# Antibody Fv design against a eukaryotic BolA-like protein

Target sequence: MGVSKKVVEAALQSKLNPTFLSVLDTSGGCGASFMVEIASAAFEGKRLLERHRLVNAALADEMKEIHALSVTKALTPQQWQEQAQTSKTS

Starting Fv, with heavy chain (HC) and light chain (LC) each numbered sequentially: VH: QVQLVQSGAEVKKPGASVKVSCKASGYTSANDGIHWVRQAPGQRLEWMGDIEIFPGKSGYNQKFKGRVTITRDTSASTAYMELSSLRSEDTAVYYCARGDVYGIQSWGQGTLVTVSS VL: DIVMTQSPLSLPVTPGEPASISCRSRQSLVDRYGLITLAWYLQKPGQSPQLLIYKVSNRFSGVPDRFSGSGSGTDFTLKISRVEAEDVGVYYCFQYPDDVGTFGGGTKLEIK

The predicted pose of the binder on its target:
């Protein structure tokens, strides 16, 4: 029942080779819900919905056991750096 | 927290073009897009298109393809929608709105565009 | 080319009673990509639309828990457990598959 955070991290690392990855279990440790922030060159040239599709595809096997997945950031490495600069100036 | 302020009402003649601006203030996320939605008097909401904050790519409702251009100026935190070859049926309130791929969370006040001869 | 059909078109409700609004698509919105973007909006008289529900069933911040969404495949429902006077307006379902947004035709909720 559920999937460990480490399994989710490994799948995303393996398939998307992120330069930044944050996976948070939002189900109190039950492995049923996750929030993902990810930066990957695999997102270059792609619109936001397609980026979310890539994340879901990378987790296709894990999604059989996950009840909810929230991808709150799906950015290229350059976009990740740019949003960090904007946050500093606020 | 995000506020969207649109440019003021416009009166145009058929065949002209209109360009509506939408300025975002407050905190904004790079992982959002700006949508344009119109509503003719007494009619339902109609999605026109959008533009992503990054990388700035646009998408359009095929009904308006060829007549609508959506752009943005990231340094001014402003998006624009330009509609050309105006017709009387283009009379509507035009909204800009900001959100992610799952939901549009912040809406501008709307801009009335009236097309009359 | 997705068509969103809402029913009913007009929904008069006595305050305190439940309301149910249906949204149907001609094609399934889920299985192709593992994502669903079905959302519900309320446009109160004279106002801009506001988000109520996203991803079928998630209430947006500040939305009262009397609002709930459900559904799958081609059929989706917005329910209001106890209608209040402030709920008057037009309800729209919306989806954003393949980077193209589509609104349903709207359901006007009125107090009778």
């Amino acid at each position: 029942m559920g999937v460990s955070k480490k399994v989710v991290e490994a799948a995303l690392q393996s398939k998307l080779n992120p330069t930044f990855l944050s996976v948070l279990d939002t189900s109190g440790g039950c492995g049923a819900s996750f929030m993902v922030e990810i930066a990957s060159a695999a997102f270059e040239g792609k619109r936001l919905l397609e980026r979310h599709r890539l994340v879901n595809a990378a987790l296709a096997d894990e999604m059989k056991e996950i009840h909810a997945l929230s991808v709150t950031k799906a950015l290229t490495p350059q976009q990740w750096q740019e949003q960090a600069q904007t946050s500093k100036t606020s | 927290q995000v506020q969207l302020v649109q440019s003021g009402a416009e009166v145009k003649k058929p065949g002209a073009s209109v360009k509506v601006s939408c300025k975002a203030s407050g905190y904004t996320s790079a992982n959002d897009g700006i949508h344009w939605v119109r509503q003719a008097p007494g009619q339902r909401l109609e999605w026109m298109g959008d533009i992503e904050i990054f990388p700035g790519k646009s998408g359009y409702n095929q009904k308006f393809k060829g007549r609508v251009t959506i752009t943005r100026d990231t340094s001014a935190s402003t998006a624009y929608m330009e509609l050309s070859s105006l017709r009387s049926e283009d009379t509507a309130v035009y909204y800009c709105a900001r959100g992610d791929v799952y939901g549009i969370q912040s809406w501008g006040q709307g801009t009335l565009v009236t097309v009359s001869s | 080319d997705i068509v969103m059909t809402q029913s009913p078109l007009s929904l008069p409700v006595t305050p305190g009673e439940p309301a149910s609004i249906s949204c149907r698509s001609r094609q399934s919105l889920v299985d192709r990509y593992g994502l669903i973007t079905l959302a519900w909006y309320l446009q109160k008289p004279g106002q801009s639309p506001q988000l109520l529900i996203y991803k079928v069933s998630n209430r947006f911040s500040g939305v009262p828990d009397r609002f709930s969404g459900s559904g799958s495949g081609t059929d989706f429902t917005l329910k209001i457990s106890r209608v209040e006077a402030e709920d008057v307006g037009v309800y729209y379902c919306f989806q954003y598959p393949d980077d193209v947004g589509t609104f349903g035709g709207g359901t006007k909720l009125e107090i009778k």

All structures and binding changes described here are computational predictions, not observations.

## HC asparagine 31 to arginine and tyrosine 102 to glutamate

This variant ranked far lower than the starting design, which remained the template. HC Asn31 had hydrogen-bonded to the backbone of target Thr72, and HC Tyr102 had packed against and hydrogen-bonded to target His52. Losing either may have mattered, but the variant could not be placed reliably on the target.

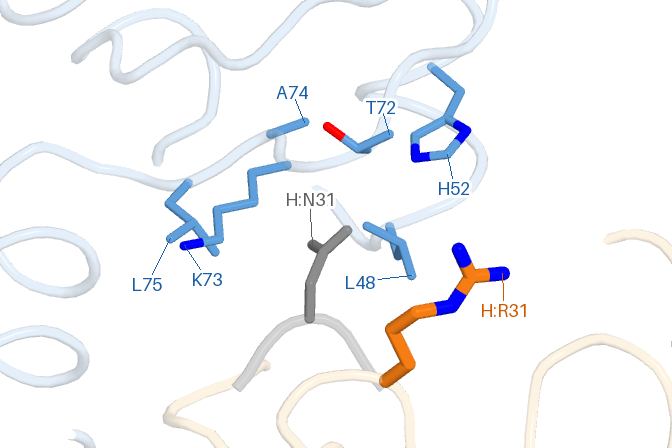
HC asparagine 31 to arginine (old side chain gray, new orange), with target residues including His52 and Thr72 in blue. The close-ups each come from a single predicted structure, whose polar contacts are dashed; some don't hold up in repeat predictions, and the text doesn't count them.

## LC tyrosine 96 to arginine and proline 97 to glutamine

The pair ranked higher and became the template. Both original CDR-L3 residues had only grazed the target. LC Gln97 made a backbone hydrogen bond to target Arg53, while LC Arg96 sat near target Arg47 despite their like charges. LC Asp99 gained a salt bridge to Arg47, and LC Asp98 lost its bridge to Arg53. The new bonds may have outweighed that loss and the repulsion.

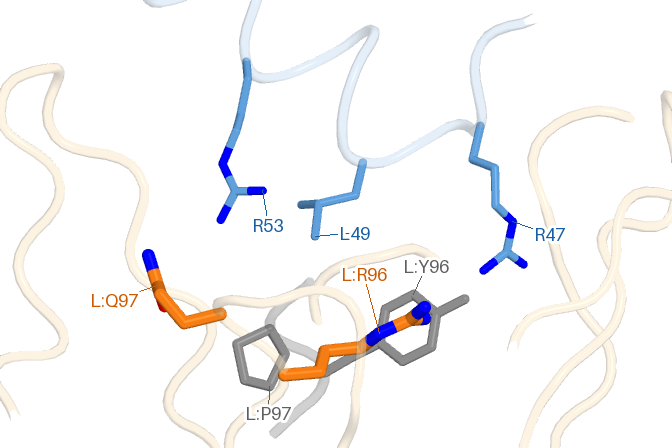
LC tyrosine 96 to arginine and proline 97 to glutamine, with target Arg47, Leu49 and Arg53.

## HC glycine 59 to tryptophan

The substitution ranked lower and was dropped. HC Gly59 had lain at the edge of contact with target Arg47, and the variant had no dependable pose. A bulky indole may have crowded the acidic residues around that arginine.

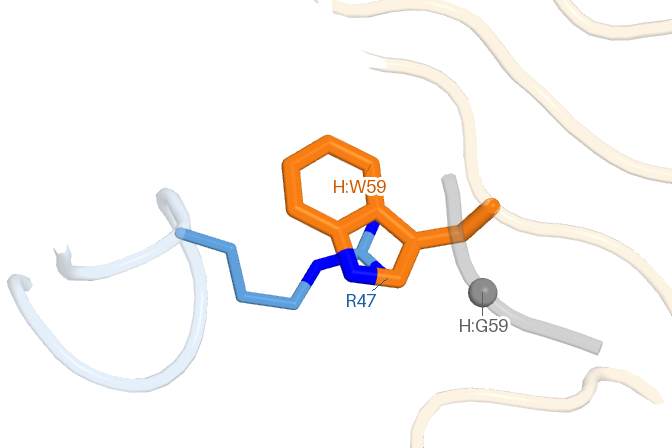
HC glycine 59 to tryptophan, with target Arg47.

## LC arginine 32 to glutamate

This charge reversal ranked higher and was carried forward. Neither side chain touched the target consistently. Elsewhere, HC Phe54 gained packing against target Gln83, and HC Asn31 lost its bond to target Thr72. These shifts offered no clear explanation, though a more negative binder may have suited this arginine-bearing site.

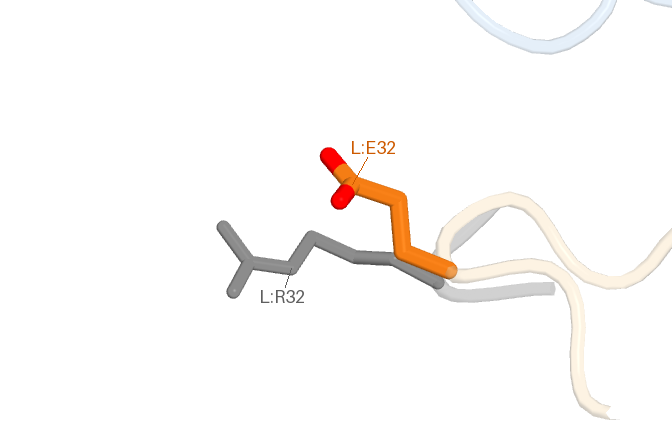
LC arginine 32 to glutamate, with no target residue close enough to draw.

## HC aspartate 50 to tyrosine

The variant ranked far below the template and was discarded. HC Asp50 had formed a salt bridge with target Arg47, which a large, neutral ring cannot reproduce. No trustworthy pose emerged, suggesting that this short acid helped anchor the complex.

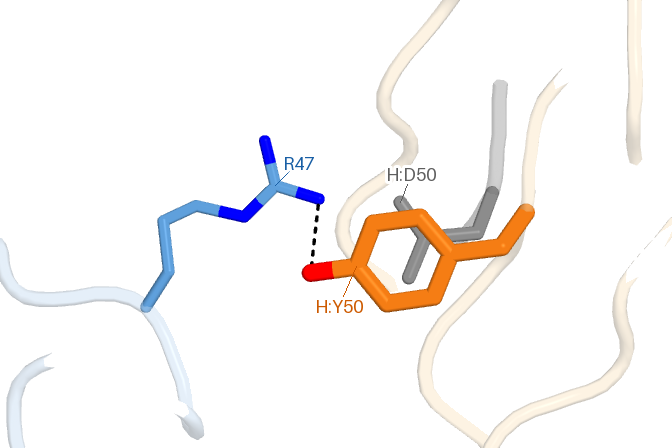
HC aspartate 50 to tyrosine, with target Arg47.

## HC valine 101 to isoleucine

Isoleucine ranked higher and entered the template. Like valine, it packed against Leu48, Leu49 and His52 on the target's helix. Its extra carbon probably filled this largely hydrophobic patch better, although HC Phe54 lost contact with target Glu82.

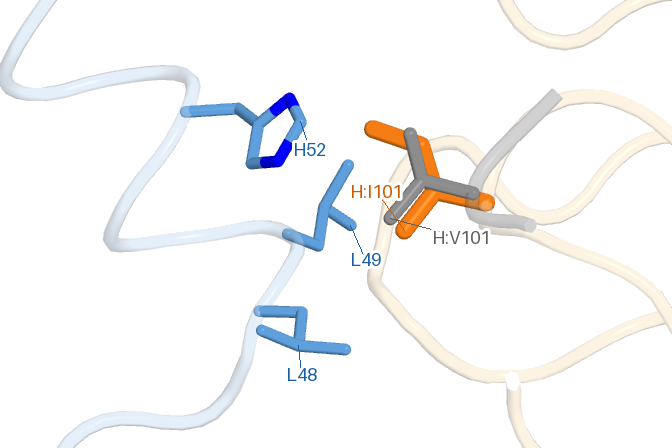
HC valine 101 to isoleucine, with target Leu48, Leu49 and His52.

## HC glycine 33 to glutamine, phenylalanine 54 to isoleucine and proline 55 to serine; LC tyrosine 33 to phenylalanine

Together these ranked higher, and all four were kept. LC Phe33 preserved the tyrosine's packing on target Asn56, Ala57 and Ala60, a surface suited to a nonpolar ring, but not its backbone hydrogen bond to Asn56. HC Gln33 brushed target Leu48, where glycine had made no steady contact.

CDR-H2 loosened its hold: HC Ile54 only skimmed target Leu75 and Gln79, where phenylalanine had packed, and HC Ser55 traded proline's packing on Leu48 for a marginal contact with Gln79. HC Ala30 gained packing against target Lys73. No single substitution could be credited.

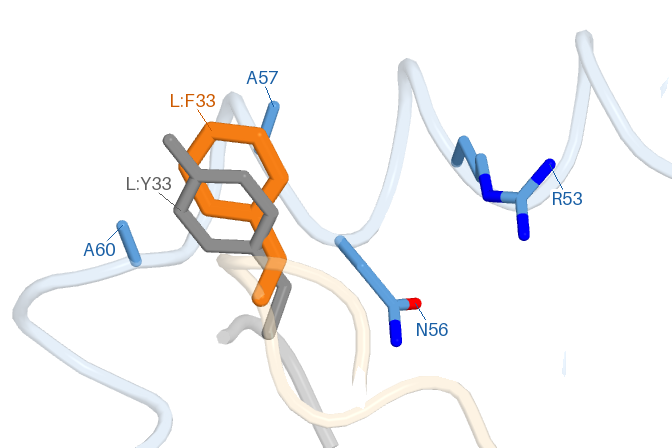
LC tyrosine 33 to phenylalanine, with target Arg53, Asn56, Ala57 and Ala60.

## HC aspartate 50 to glycine and serine 58 to valine; LC phenylalanine 33 to valine and lysine 55 to serine

The combination ranked far lower and was not kept. It removed the HC Asp50 carboxylate from target Arg47 and the LC Phe33 ring from target Asn56, Ala57 and Ala60. These were the likelier causes, since HC Ser58 and LC Lys55 had made little or no contact, but the pose was too uncertain to tell.

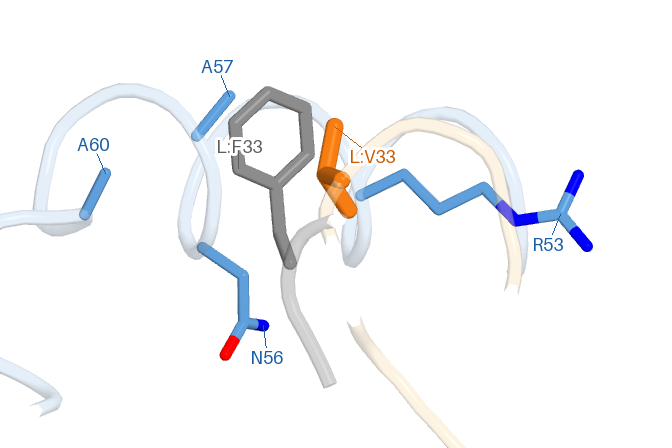
LC phenylalanine 33 to valine, with target Arg53, Asn56, Ala57 and Ala60.

## HC serine 58 to threonine; LC phenylalanine 33 to tyrosine, arginine 96 to asparagine and glutamine 97 to methionine

This set ranked lower, leaving the template unchanged. LC Tyr33 packed on target Arg53 and Ala57 and regained the backbone bond to Asn56, while HC position 58 stayed peripheral. LC Asn96 removed the like-charge pairing with target Arg47, but LC Met97 lacked glutamine's backbone bond to Arg53. Arg47 also lost its salt bridge with LC Asp99 and its backbone hydrogen bond with HC Lys57, which may have accounted for the decline.

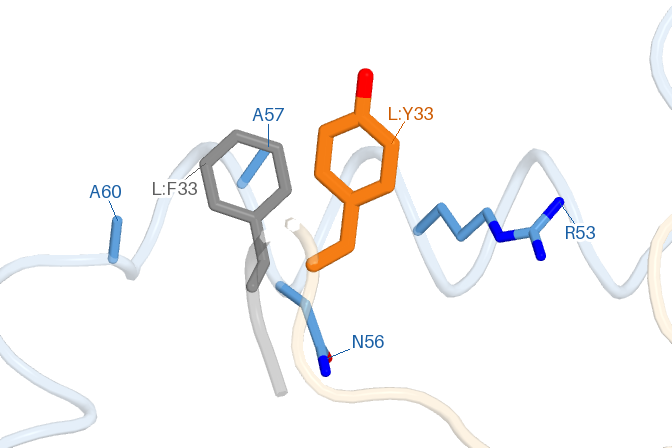
LC phenylalanine 33 to tyrosine, with target Arg53, Asn56, Ala57 and Ala60.

## HC aspartate 32 to tyrosine and lysine 57 to tryptophan

The variant ranked below the template and was set aside. HC Trp57 retained lysine's packing and backbone bond with target Arg47 and also reached target Lys46. HC Tyr32 lost aspartate's faint contact with target Leu48, and neighboring HC Asn31 lost the hydrogen bonds it had by then formed with target His52 and the Val71 backbone. The added packing apparently did not compensate.

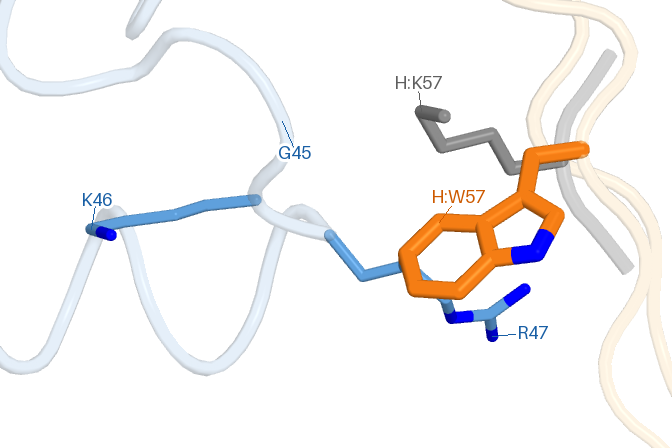
HC lysine 57 to tryptophan, with target Gly45, Lys46 and Arg47.

## LC aspartate 31 to asparagine

The ranking was essentially unchanged, and the template kept aspartate. Neither residue made a lasting contact with the target, so this particular charge seemed dispensable.

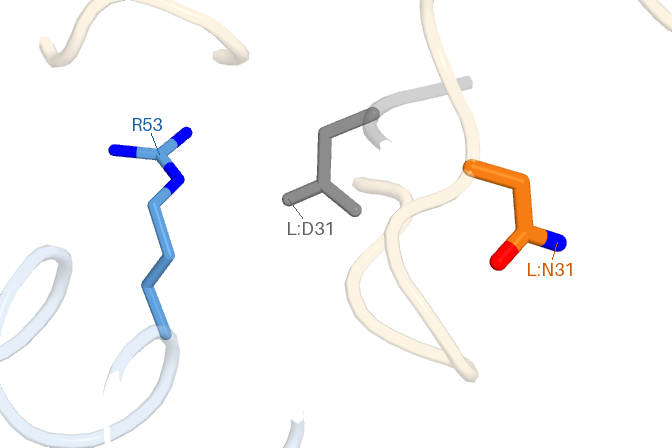
LC aspartate 31 to asparagine, with target Arg53.

## HC serine 58 to aspartate; LC aspartate 99 to glutamine

These substitutions ranked far lower and were dropped. LC Gln99 packed against target Arg47 and Leu49 but, being neutral, could not keep the salt bridge. HC Asp58 only grazed Arg47 and supplied no replacement. HC Lys57 also lost its backbone bond to Arg47, and LC Phe33 slipped off target Ala60. The placement of an acid seemed to matter more than its mere presence nearby.

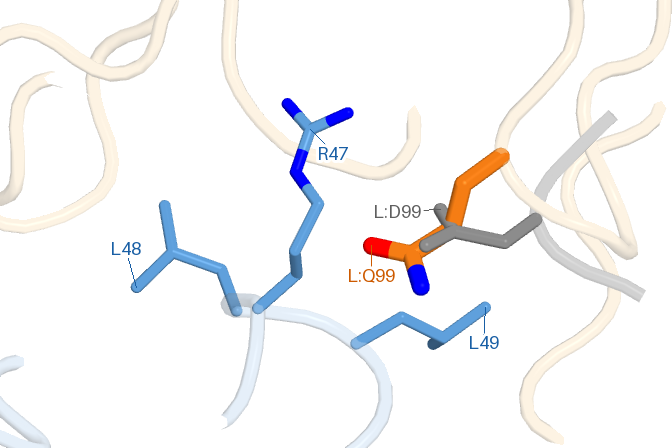
LC aspartate 99 to glutamine, with target Arg47, Leu48 and Leu49.

## LC arginine 96 to threonine

Threonine ranked lower, so arginine stayed. The substitution removed a positive charge beside target Arg47 and left only a slight contact with target Leu49. As in the variant containing LC Asn96, Arg47 lost its salt bridge with LC Asp99 and its backbone bond with HC Lys57. LC Leu35 also shifted from Leu49 toward target Asn56. LC Arg96 may therefore have helped organize its neighbors.

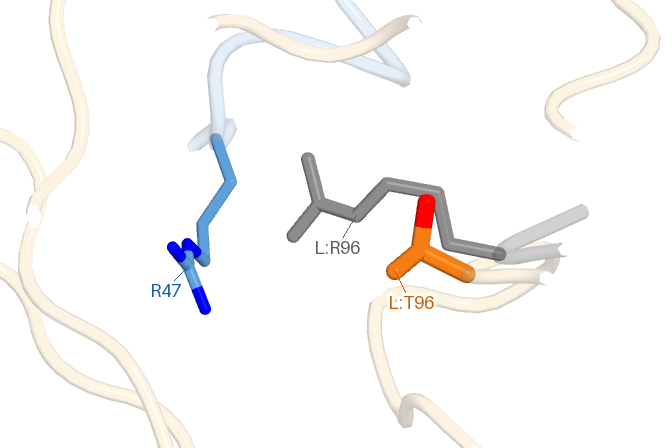
LC arginine 96 to threonine, with target Arg47.

## HC serine 58 to threonine

Alone, this substitution ranked about level with the template and was not adopted. Both small hydroxyl side chains sat on the fringe of target Arg47. The earlier decline with HC Thr58 thus probably came from the accompanying LC substitutions.

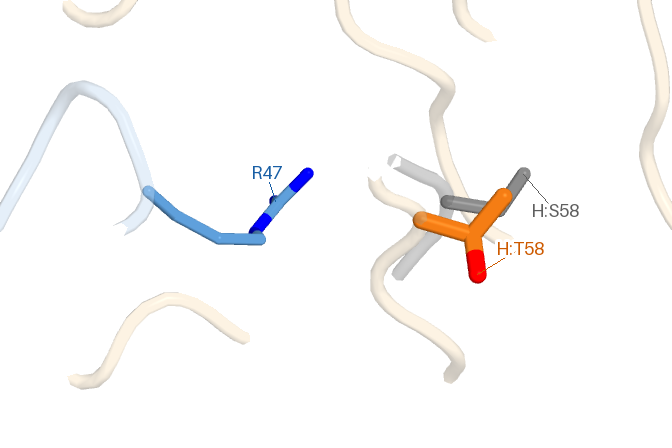
HC serine 58 to threonine, with target Arg47.

## HC glutamate 52 to tryptophan, isoleucine 54 to tyrosine and serine 58 to glycine; LC phenylalanine 33 to tyrosine

The variant ranked far lower and was not carried forward. HC Glu52 had packed on target Arg47 and Leu48, forming a salt bridge with the former and a hydrogen bond to the latter's backbone. Its replacement was the leading suspect, since HC positions 54 and 58 were peripheral and LC Tyr33 had been accommodated before. Without a reliable pose, this remained an inference.

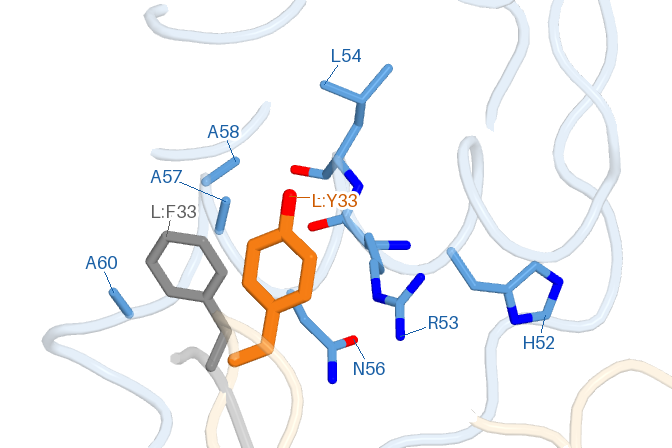
LC phenylalanine 33 to tyrosine, superimposed on the template's pose, with target residues including Asn56, Ala57 and Ala60.

## HC glutamine 33 to valine

Valine ranked lower, and glutamine was retained. Both made only glancing contact with target Leu48. Elsewhere, HC Lys57 lost its backbone bond to target Arg47, and LC Leu35 exchanged packing on target Leu49 for Asn56. Glutamine may have supported the interface indirectly.

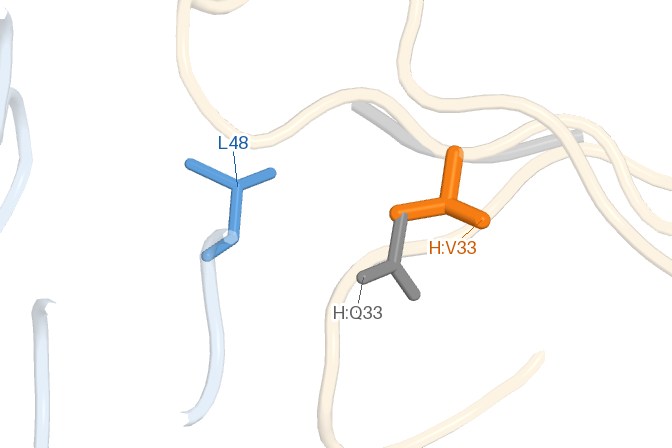
HC glutamine 33 to valine, with target Leu48.

## HC asparagine 31 to glutamine and aspartate 50 to glutamate; LC aspartate 31 to glutamine and lysine 55 to leucine

This combination ranked far below the template and was discarded. HC Gln31 packed along target Lys73, Ala74 and Leu75 instead of bonding to His52 and the Val71 backbone. HC Glu50 kept the salt bridge to target Arg47, and LC position 55 remained out of contact.

Target Arg53 gained a hydrogen bond from LC Gln31 and a salt bridge with LC Asp98, and HC Tyr102 bonded to target His52. However, HC Ala30 left Lys73, and LC Leu35 lost packing on target Leu49 and Arg53. The longer side chains may have disturbed a fit that the new polar contacts could not restore.

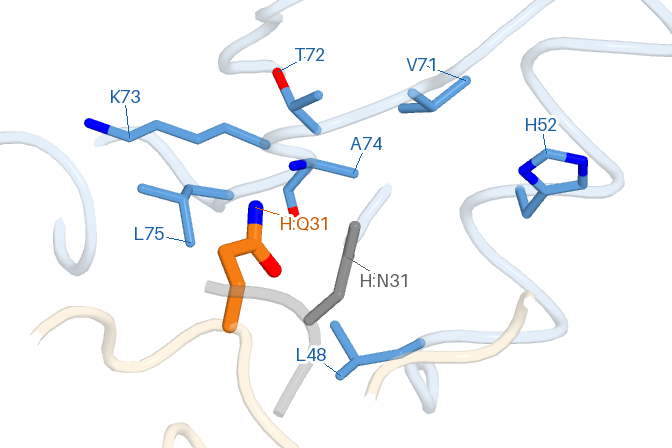
HC asparagine 31 to glutamine, with target residues including His52, Val71, Lys73, Ala74 and Leu75.

## The final design

The best design ranked far higher than the start and had a confidently predicted interface. It carried HC Gln33, Ile54, Ser55 and Ile101, together with LC Glu32, Phe33, Arg96 and Gln97.

Final sequence: VH: QVQLVQSGAEVKKPGASVKVSCKASGYTSANDQIHWVRQAPGQRLEWMGDIEIISGKSGYNQKFKGRVTITRDTSASTAYMELSSLRSEDTAVYYCARGDIYGIQSWGQGTLVTVSS VL: DIVMTQSPLSLPVTPGEPASISCRSRQSLVDEFGLITLAWYLQKPGQSPQLLIYKVSNRFSGVPDRFSGSGSGTDFTLKISRVEAEDVGVYYCFQRQDDVGTFGGGTKLEIK

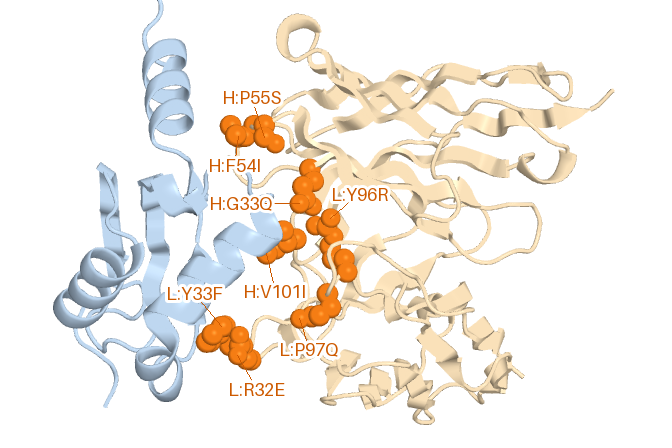
The final complex, with the target pale blue, the binder pale orange and side chains that differ from the start as orange spheres.

## What the target wants from a binder

The predictions favored acids around the target's loop residue Arg47: HC Asp50, HC Glu52 and LC Asp99. Every variant that replaced one ranked far lower, though only HC Asp50 was changed alone. HC Lys57 added a backbone bond there, and arginine was preferred at LC 96 despite its charge.

On the target's helical face, they favored nonpolar side chains: HC Ile101 against Leu48, Leu49 and His52, LC Leu35 against Leu49, His52 and Arg53, and the LC Phe33 ring against Asn56, Ala57 and Ala60. A short amide at HC 31 linked target His52 and Val71, HC Ala30 rested on target Lys73, and LC Gln97 made a backbone bond to target Arg53.

The predictions argued against removing or relocating the acids at Arg47, adding bulk at HC 50 or 59, putting valine at HC 33, and gaining new contacts at the expense of established ones.